Q: What is the target, and where is the binder modelled to sit?

A: The target is the small subunit of an NAD(P)H-binding nitrite reductase from Actinomycetes. The binder, a nanobody, sits on loops that offer acidic side chains, exposed backbone and small hydrophobic patches. Every structure and outcome here comes from a computed prediction of the interface, not from measurement.

Q: The target sequence is: MTTSTPPIPTTPTQAGPDIEPAWTAVCRYEELAPERGVAALVGGTQVALFRAYDGRLYAIGNQDPFTGAWVLSRGIVGTRGPRPTVASPLHKQVFDLGTGECLDEEGVAVPVYEIRERAGTVEVKVA

The starting nanobody is: QVQLVESGGGLVQAGDSLRLSCAASGRTSSDVAMGWFRQALGKEREFVAVILTVGNKTYYTDSVKGRFTISRDNAKNTVYLQMNSLKPEDTAVYYCARANLAYVKRILRGKGVDYWGQGTQVTVSS

Predicted complex (target, then binder):
Amino acid sequence: MTTSTPPIPTTPTQAGPDIEPAWTAVCRYEELAPERGVAALVGGTQVALFRAYDGRLYAIGNQDPFTGAWVLSRGIVGTRGPRPTVASPLHKQVFDLGTGECLDEEGVAVPVYEIRERAGTVEVKVA
Amino acid sequence: QVQLVESGGGLVQAGDSLRLSCAASGRTSSDVAMGWFRQALGKEREFVAVILTVGNKTYYTDSVKGRFTISRDNAKNTVYLQMNSLKPEDTAVYYCARANLAYVKRILRGKGVDYWGQGTQVTVSS
Repeated sequence: MTTSTPPIPTTPTQAGPDIEPAWTAVCRYEELAPERGVAALVGGTQVALFRAYDGRLYAIGNQDPFTGAWVLSRGIVGTRGPRPTVASPLHKQVFDLGTGECLDEEGVAVPVYEIRERAGTVEVKVA
Repeated sequence: QVQLVESGGGLVQAGDSLRLSCAASGRTSSDVAMGWFRQALGKEREFVAVILTVGNKTYYTDSVKGRFTISRDNAKNTVYLQMNSLKPEDTAVYYCARANLAYVKRILRGKGVDYWGQGTQVTVSS
């Protein structure tokens, strides 16, 4: 985006434009145990990946907002009604895997990332 | 890295309205909260408003409730603060803030903010 700028000069110091998010291969689908989390580093972002009992995939930020610890991949996967969840291993607060929202405290949430399976490969889009 | 650029500040009279904008640029990761703080001359920076990505939930400091509205345009990576019925007490430098995690109770105390803008001056004369 330009303001009322004259023709854009070519400069070597220009930061790159916003980078369109790309899918990153992170593992094979069969490597994900049902109802267990795995931590993956995707483009500098630490992501917690989960395969639910029904085979659906979820990806959230790995950092627990209550403690700052990078532990959500080690949480206990479950459900609360129709919602897939993970409970933090440190303080048991429960997060909705689809929305990132903490179900036990208002105003708390973690980032959610797109995740998919393609030809047996799990891919995540973080940026 | 993320850069936050505020705009829309200025000098207005009591009772007027202003709309502040904050555009995020650079490499961005998923954010969960964006908001506004302000700092009056000689005072500590204080929370004004925050909007969460989930559900577009909003939270405001008491002195601005009913007068200020925070909103976002995800397509433009921009958050806005509509400030109506401005008072001389609203005079401050307004800072945009971005957090990679949402924990509103920490954000209210100025903690858990990952990126700050450089600020835009709002001056309300009587």

With each chain numbered sequentially, rather than by an antibody scheme, how do they meet?

A: The binder's CDR3 lies along target G107 to A109, pairing backbone with backbone. CDR2 faces target E101 and E106, while CDR1 reaches target V110, P111 and Y113.

Q: The first variant combines R27W, Y59K and L101G. Binder R27 grazes target I19, binder Y59 hydrogen-bonds to target E106, and binder L101 rests on target Q63, P65 and V110. Does the combination help, hurt or make no difference?

A: It is predicted to hurt badly, leaving no reliable binding pose. Glycine removes the leucine's packing surface and may loosen CDR3, but any of the three edits could be responsible.

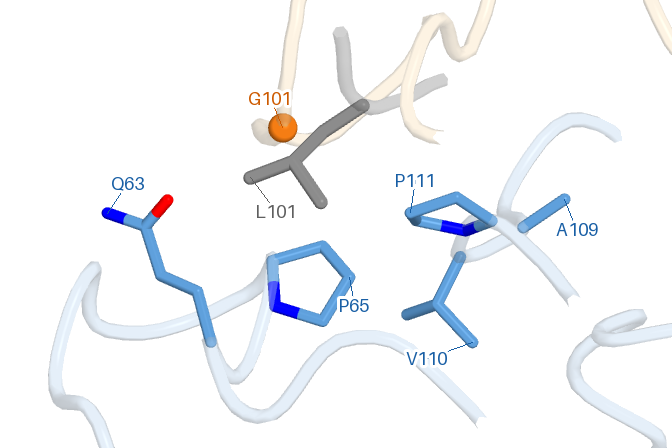
L101G is overlaid on the earlier pose, with the old side chain gray, the new residue orange, and target Q63, P65 and V110 blue. Throughout, dashed lines are the polar contacts of just the one model drawn; a bond that most other predictions lack is treated as absent in the text.

Q: Binder L52, in CDR2, lies against target G107. Does L52K sacrifice binding strength?

A: Yes, predicted strength falls sharply, and the binder's placement becomes uncertain. A long, charged side chain probably suits this close approach to a glycine poorly, despite the acidic residues nearby.

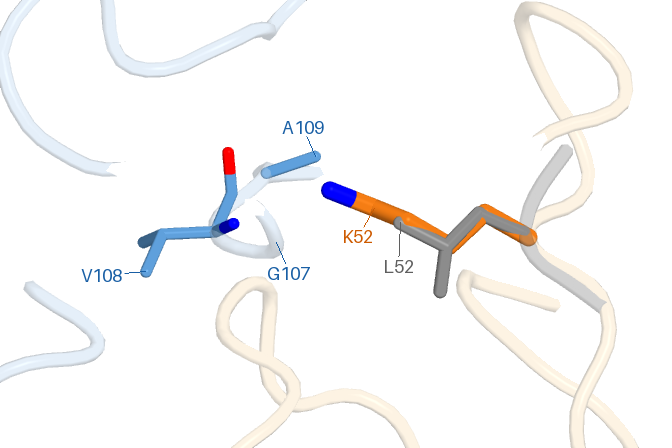
L52K is overlaid on the earlier pose beside target G107, V108 and A109.

Q: Binder Y103, in CDR3, touches target F66 and V108. Were the binder to carry Y103L, how would it fare?

A: Likely far worse than the starting design. Leucine keeps target V108 but loses F66, while binder V54 picks up target T99. The edit seems to give up the ring's packing with no adequate replacement.

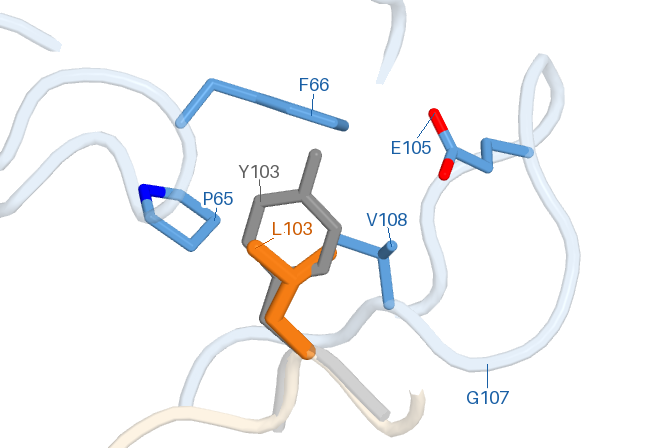
Y103L is shown with target P65, F66 and V108.

Q: Binder K57 forms salt bridges with target E101 and E106, while binder A102 and V104 pair with the backbone of target A109 and G107, respectively. How do K57Q, A102Q and V104T rate together?

A: They hurt greatly in the prediction, and no dependable pose emerges. Glutamine cannot keep the salt bridges, and the more polar CDR3 side chains may disturb the backbone pairing, though these effects cannot be separated.

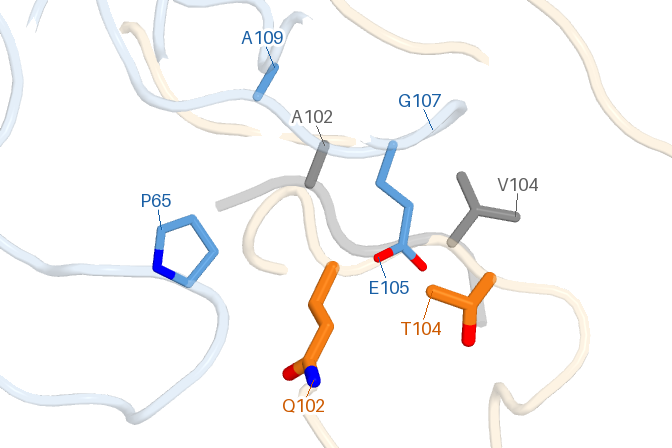
A102Q and V104T are superimposed on the earlier pose near target G107 and A109.

Q: Returning to binder Y103, against target F66 and V108, does Y103N cost binding strength?

A: No, predicted strength improves, and Y103N is carried forward in the best design so far. Asparagine hydrogen-bonds to the backbone of target P65 and touches both P65 and V108, while binder V54 leaves target E101. Leucine and asparagine both give up target F66, so the new hydrogen bond plausibly makes the difference.

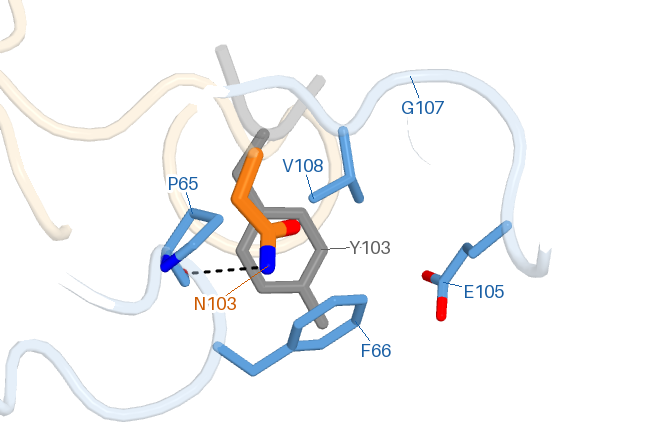
Y103N is shown with target P65, F66 and V108.

Q: In that design, binder S30 in CDR1 has no lasting contact with the target. How would the binder fare with S30N?

A: Likely on par with the best design so far, so the edit is not kept. Asparagine touches and hydrogen-bonds to target T45, perhaps gaining only about as much as it gives up in bonds to water.

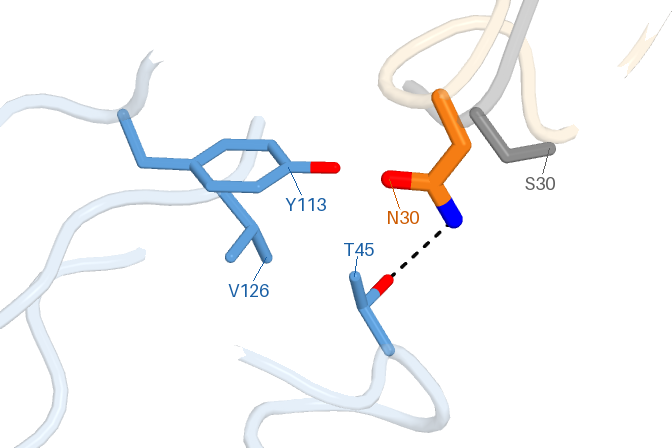
S30N appears near target T45, Y113 and V126.

Q: Binder L101, in CDR3, now rests on target Q63, P65 and G68. Is L101P helpful, harmful or neutral?

A: Very harmful, by prediction, with no trustworthy pose. Proline shortens the side chain's reach and restricts the backbone, which may distort the neighbouring stretch that pairs with the target.

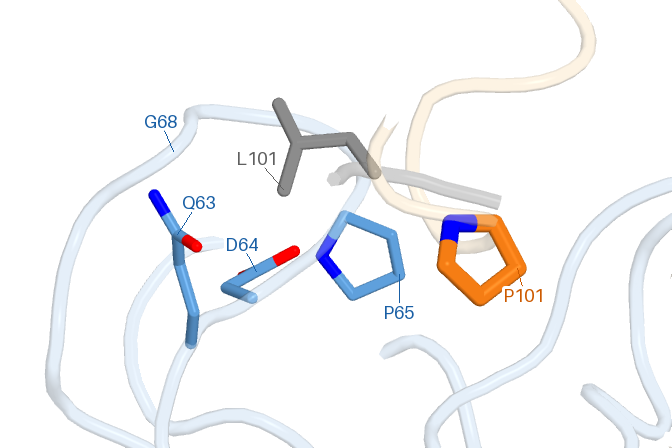
L101P is overlaid on the earlier pose beside target Q63, P65 and G68.

Q: Binder A102 sits against target A109, and their backbones share a hydrogen bond. Does A102G give up strength?

A: Yes, binding is predicted to weaken. The hydrogen bond survives, but the packing goes. Alanine's methyl group probably supplies both contact and some stiffness in CDR3.

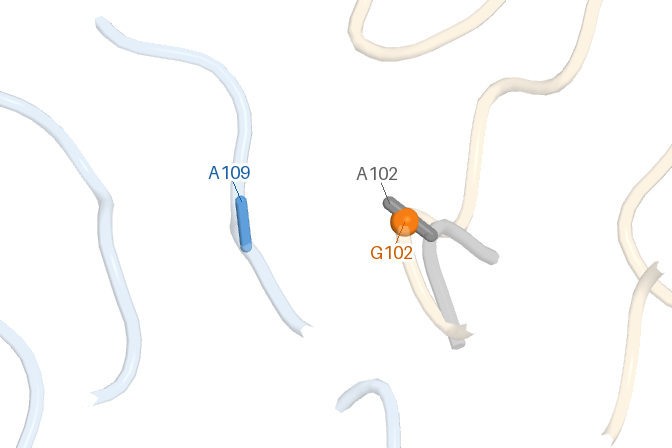
A102G is shown opposite target A109.

Q: Suppose L101V shortens the binder leucine that touches target Q63, P65 and G68. How would that variant compare?

A: Likely far worse than the best design so far, and it cannot be placed with confidence. In this sequence context, valine's shorter reach or its branching next to the backbone may spoil the loop's fit.

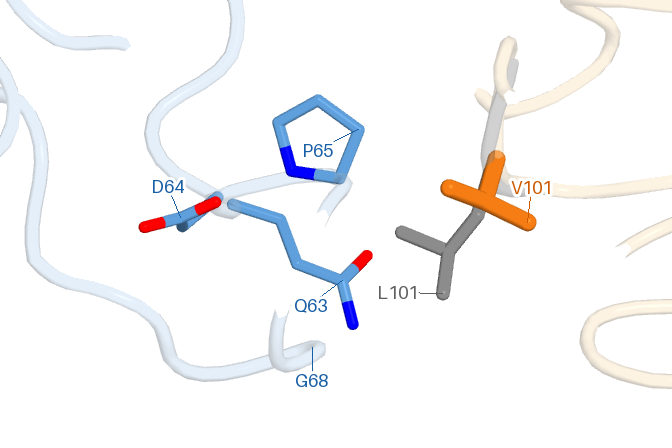
L101V is superimposed on the earlier pose near target Q63, P65 and G68.

Q: Binder M34, in CDR1, makes no consistent contact with the target. Does M34H help, hurt or change nothing?

A: It is predicted to hurt severely. Histidine makes no consistent contact either. Binder S30 gains target Y113, but binder V54 and Y59 lose their packing against target A109 and G107, respectively. This position usually points into a nanobody's core, so a polar ring may shift the loops from beneath.

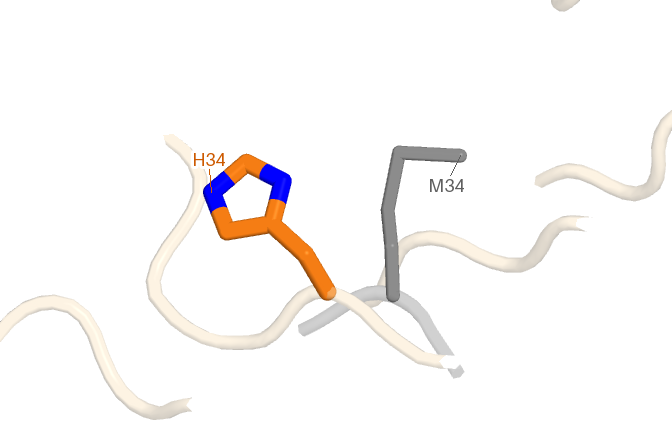
M34H is shown with no target residue close enough to draw.

Q: Binder Y59, in CDR2, lies against target E106 and G107, hydrogen-bonding to the former and to the backbone of the latter. Does Y59T sacrifice strength?

A: Yes, the predicted loss is large, and the pose is uncertain. Threonine retains a hydroxyl but is probably too short to reach those partners or replace the ring's surface.

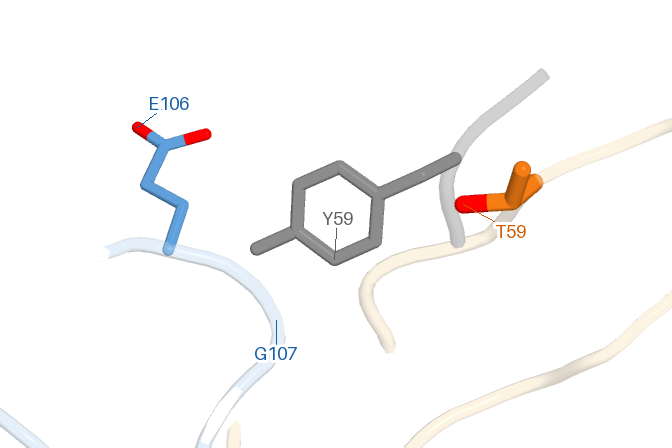
Y59T is shown with target E106 and G107.

Q: Binder S30 and A99 lack steady target contacts, while binder L101 touches target Q63, P65 and G68. Were the binder to carry S30N, A99G and L101V together, how would it fare?

A: Likely better, and all three join Y103N in the best design so far. Binder N30 hydrogen-bonds to the backbone of target V112 and A127 and leans on target Y113. Binder V101 keeps target Q63 and P65, while binder G99 has no steady partner. Binder V54 moves from target A109 to E101, and binder Y59 loses its packing but still bonds to target E106.

Alone, S30N is predicted to be neutral and L101V very harmful. Glycine may let CDR3 adjust to valine, but no variant isolates A99G, so the credit belongs to the combination.

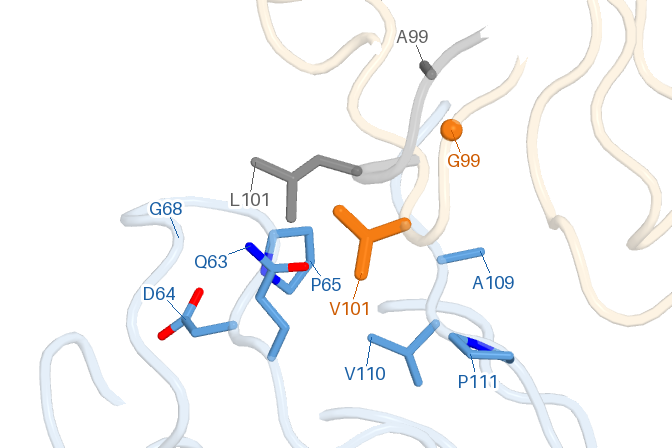
L101V and A99G are shown near target Q63, P65 and V110.

Q: Binder V32 touches target V110 and P111, binder N100 skims target Q63 and P111, and binder V104 pairs with the backbone of target G107. How do V32I, N100R and V104F rate?

A: They are expected to hurt greatly, and no convincing pose remains. All three add bulk and may crowd a close fit, though none can be singled out.

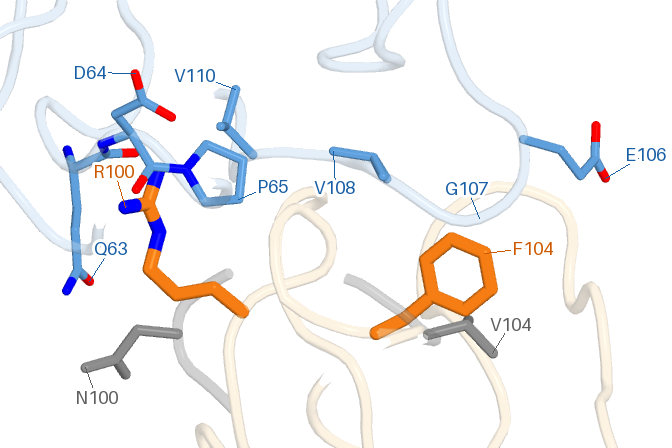
V104F and N100R are overlaid on the earlier pose near target Q63, E106 and G107.

Q: Binder A102 now holds target A109 through the backbone hydrogen bond alone. Does A102G cost strength in this setting?

A: Yes, a great deal of predicted strength. The bond persists, but the pose shifts and binder V54 gains target A109. With glycine already at binder position 99, another may leave CDR3 too flexible.

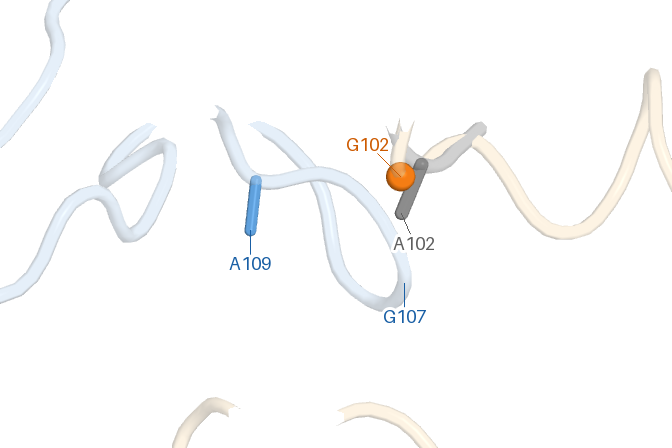
A102G is shown with target G107 and A109.

Q: Binder T28 touches target A127 and bonds to its backbone, binder L52 meets target G107, and binder V101 rests on target Q63 and P65. How would T28K, L52F and V101F fare together?

A: Likely far worse than the best design so far, with no reliable placement. The rings may be too large for these spots, and lysine may forfeit the threonine's hydrogen bond, but each edit's share is unknown.

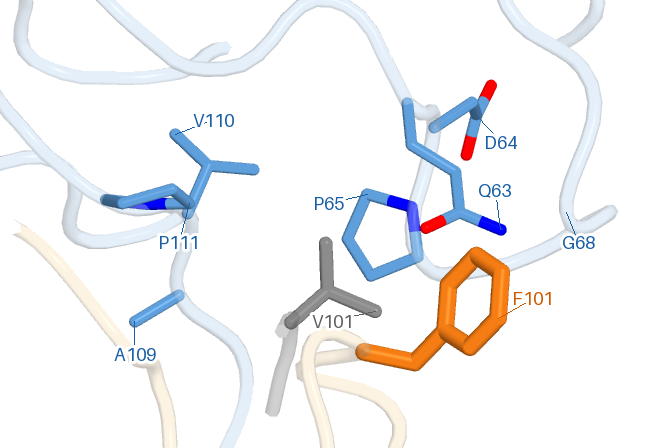
V101F is superimposed on the earlier pose beside target Q63, P65 and V110.

Q: Which design comes out best overall?

A: The one carrying S30N, A99G, L101V and Y103N. It is predicted to bind better than the start, with a confidently modelled interface.

Its sequence is: QVQLVESGGGLVQAGDSLRLSCAASGRTSNDVAMGWFRQALGKEREFVAVILTVGNKTYYTDSVKGRFTISRDNAKNTVYLQMNSLKPEDTAVYYCARGNVANVKRILRGKGVDYWGQGTQVTVSS

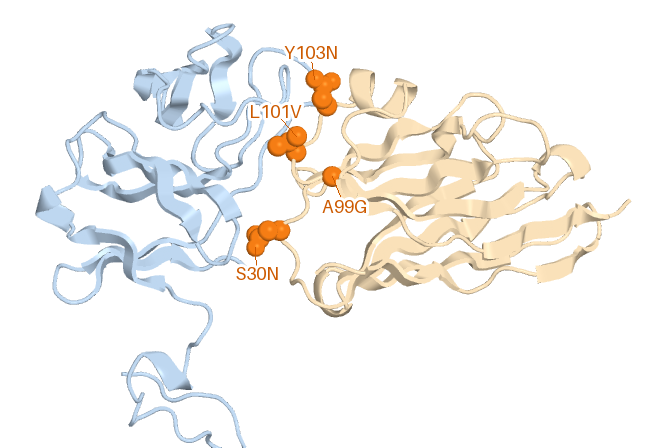
The whole final complex shows the target in pale blue and the binder in pale orange, with orange spheres marking side chains that differ from the start.

Q: What does this target want from a binder?

A: The predictions favor a compact CDR3, with binder A102 and V104 pairing with the backbone of target A109 and G107. They prefer asparagine at binder 103, bonding to the backbone of target P65. Binder 101 suits an aliphatic side chain against target Q63 and P65, with valine favored only alongside N30 and G99.

Around that core, the favored design meets target E101, E105 and E106 with binder lysines K57 and K105 and the hydrogen-bonding Y59. Hydrophobic binder L52 covers target G107, and binder V32 covers target V110 and P111. The small polar binder residues T28 and N30 hold the backbone at the target's C-terminus.

The predictions argue against glycine at binder 102, proline at 101, leucine at 103, lysine at 52, threonine at 59 and histidine at 34, and against enlarging several close-fitting side chains at once.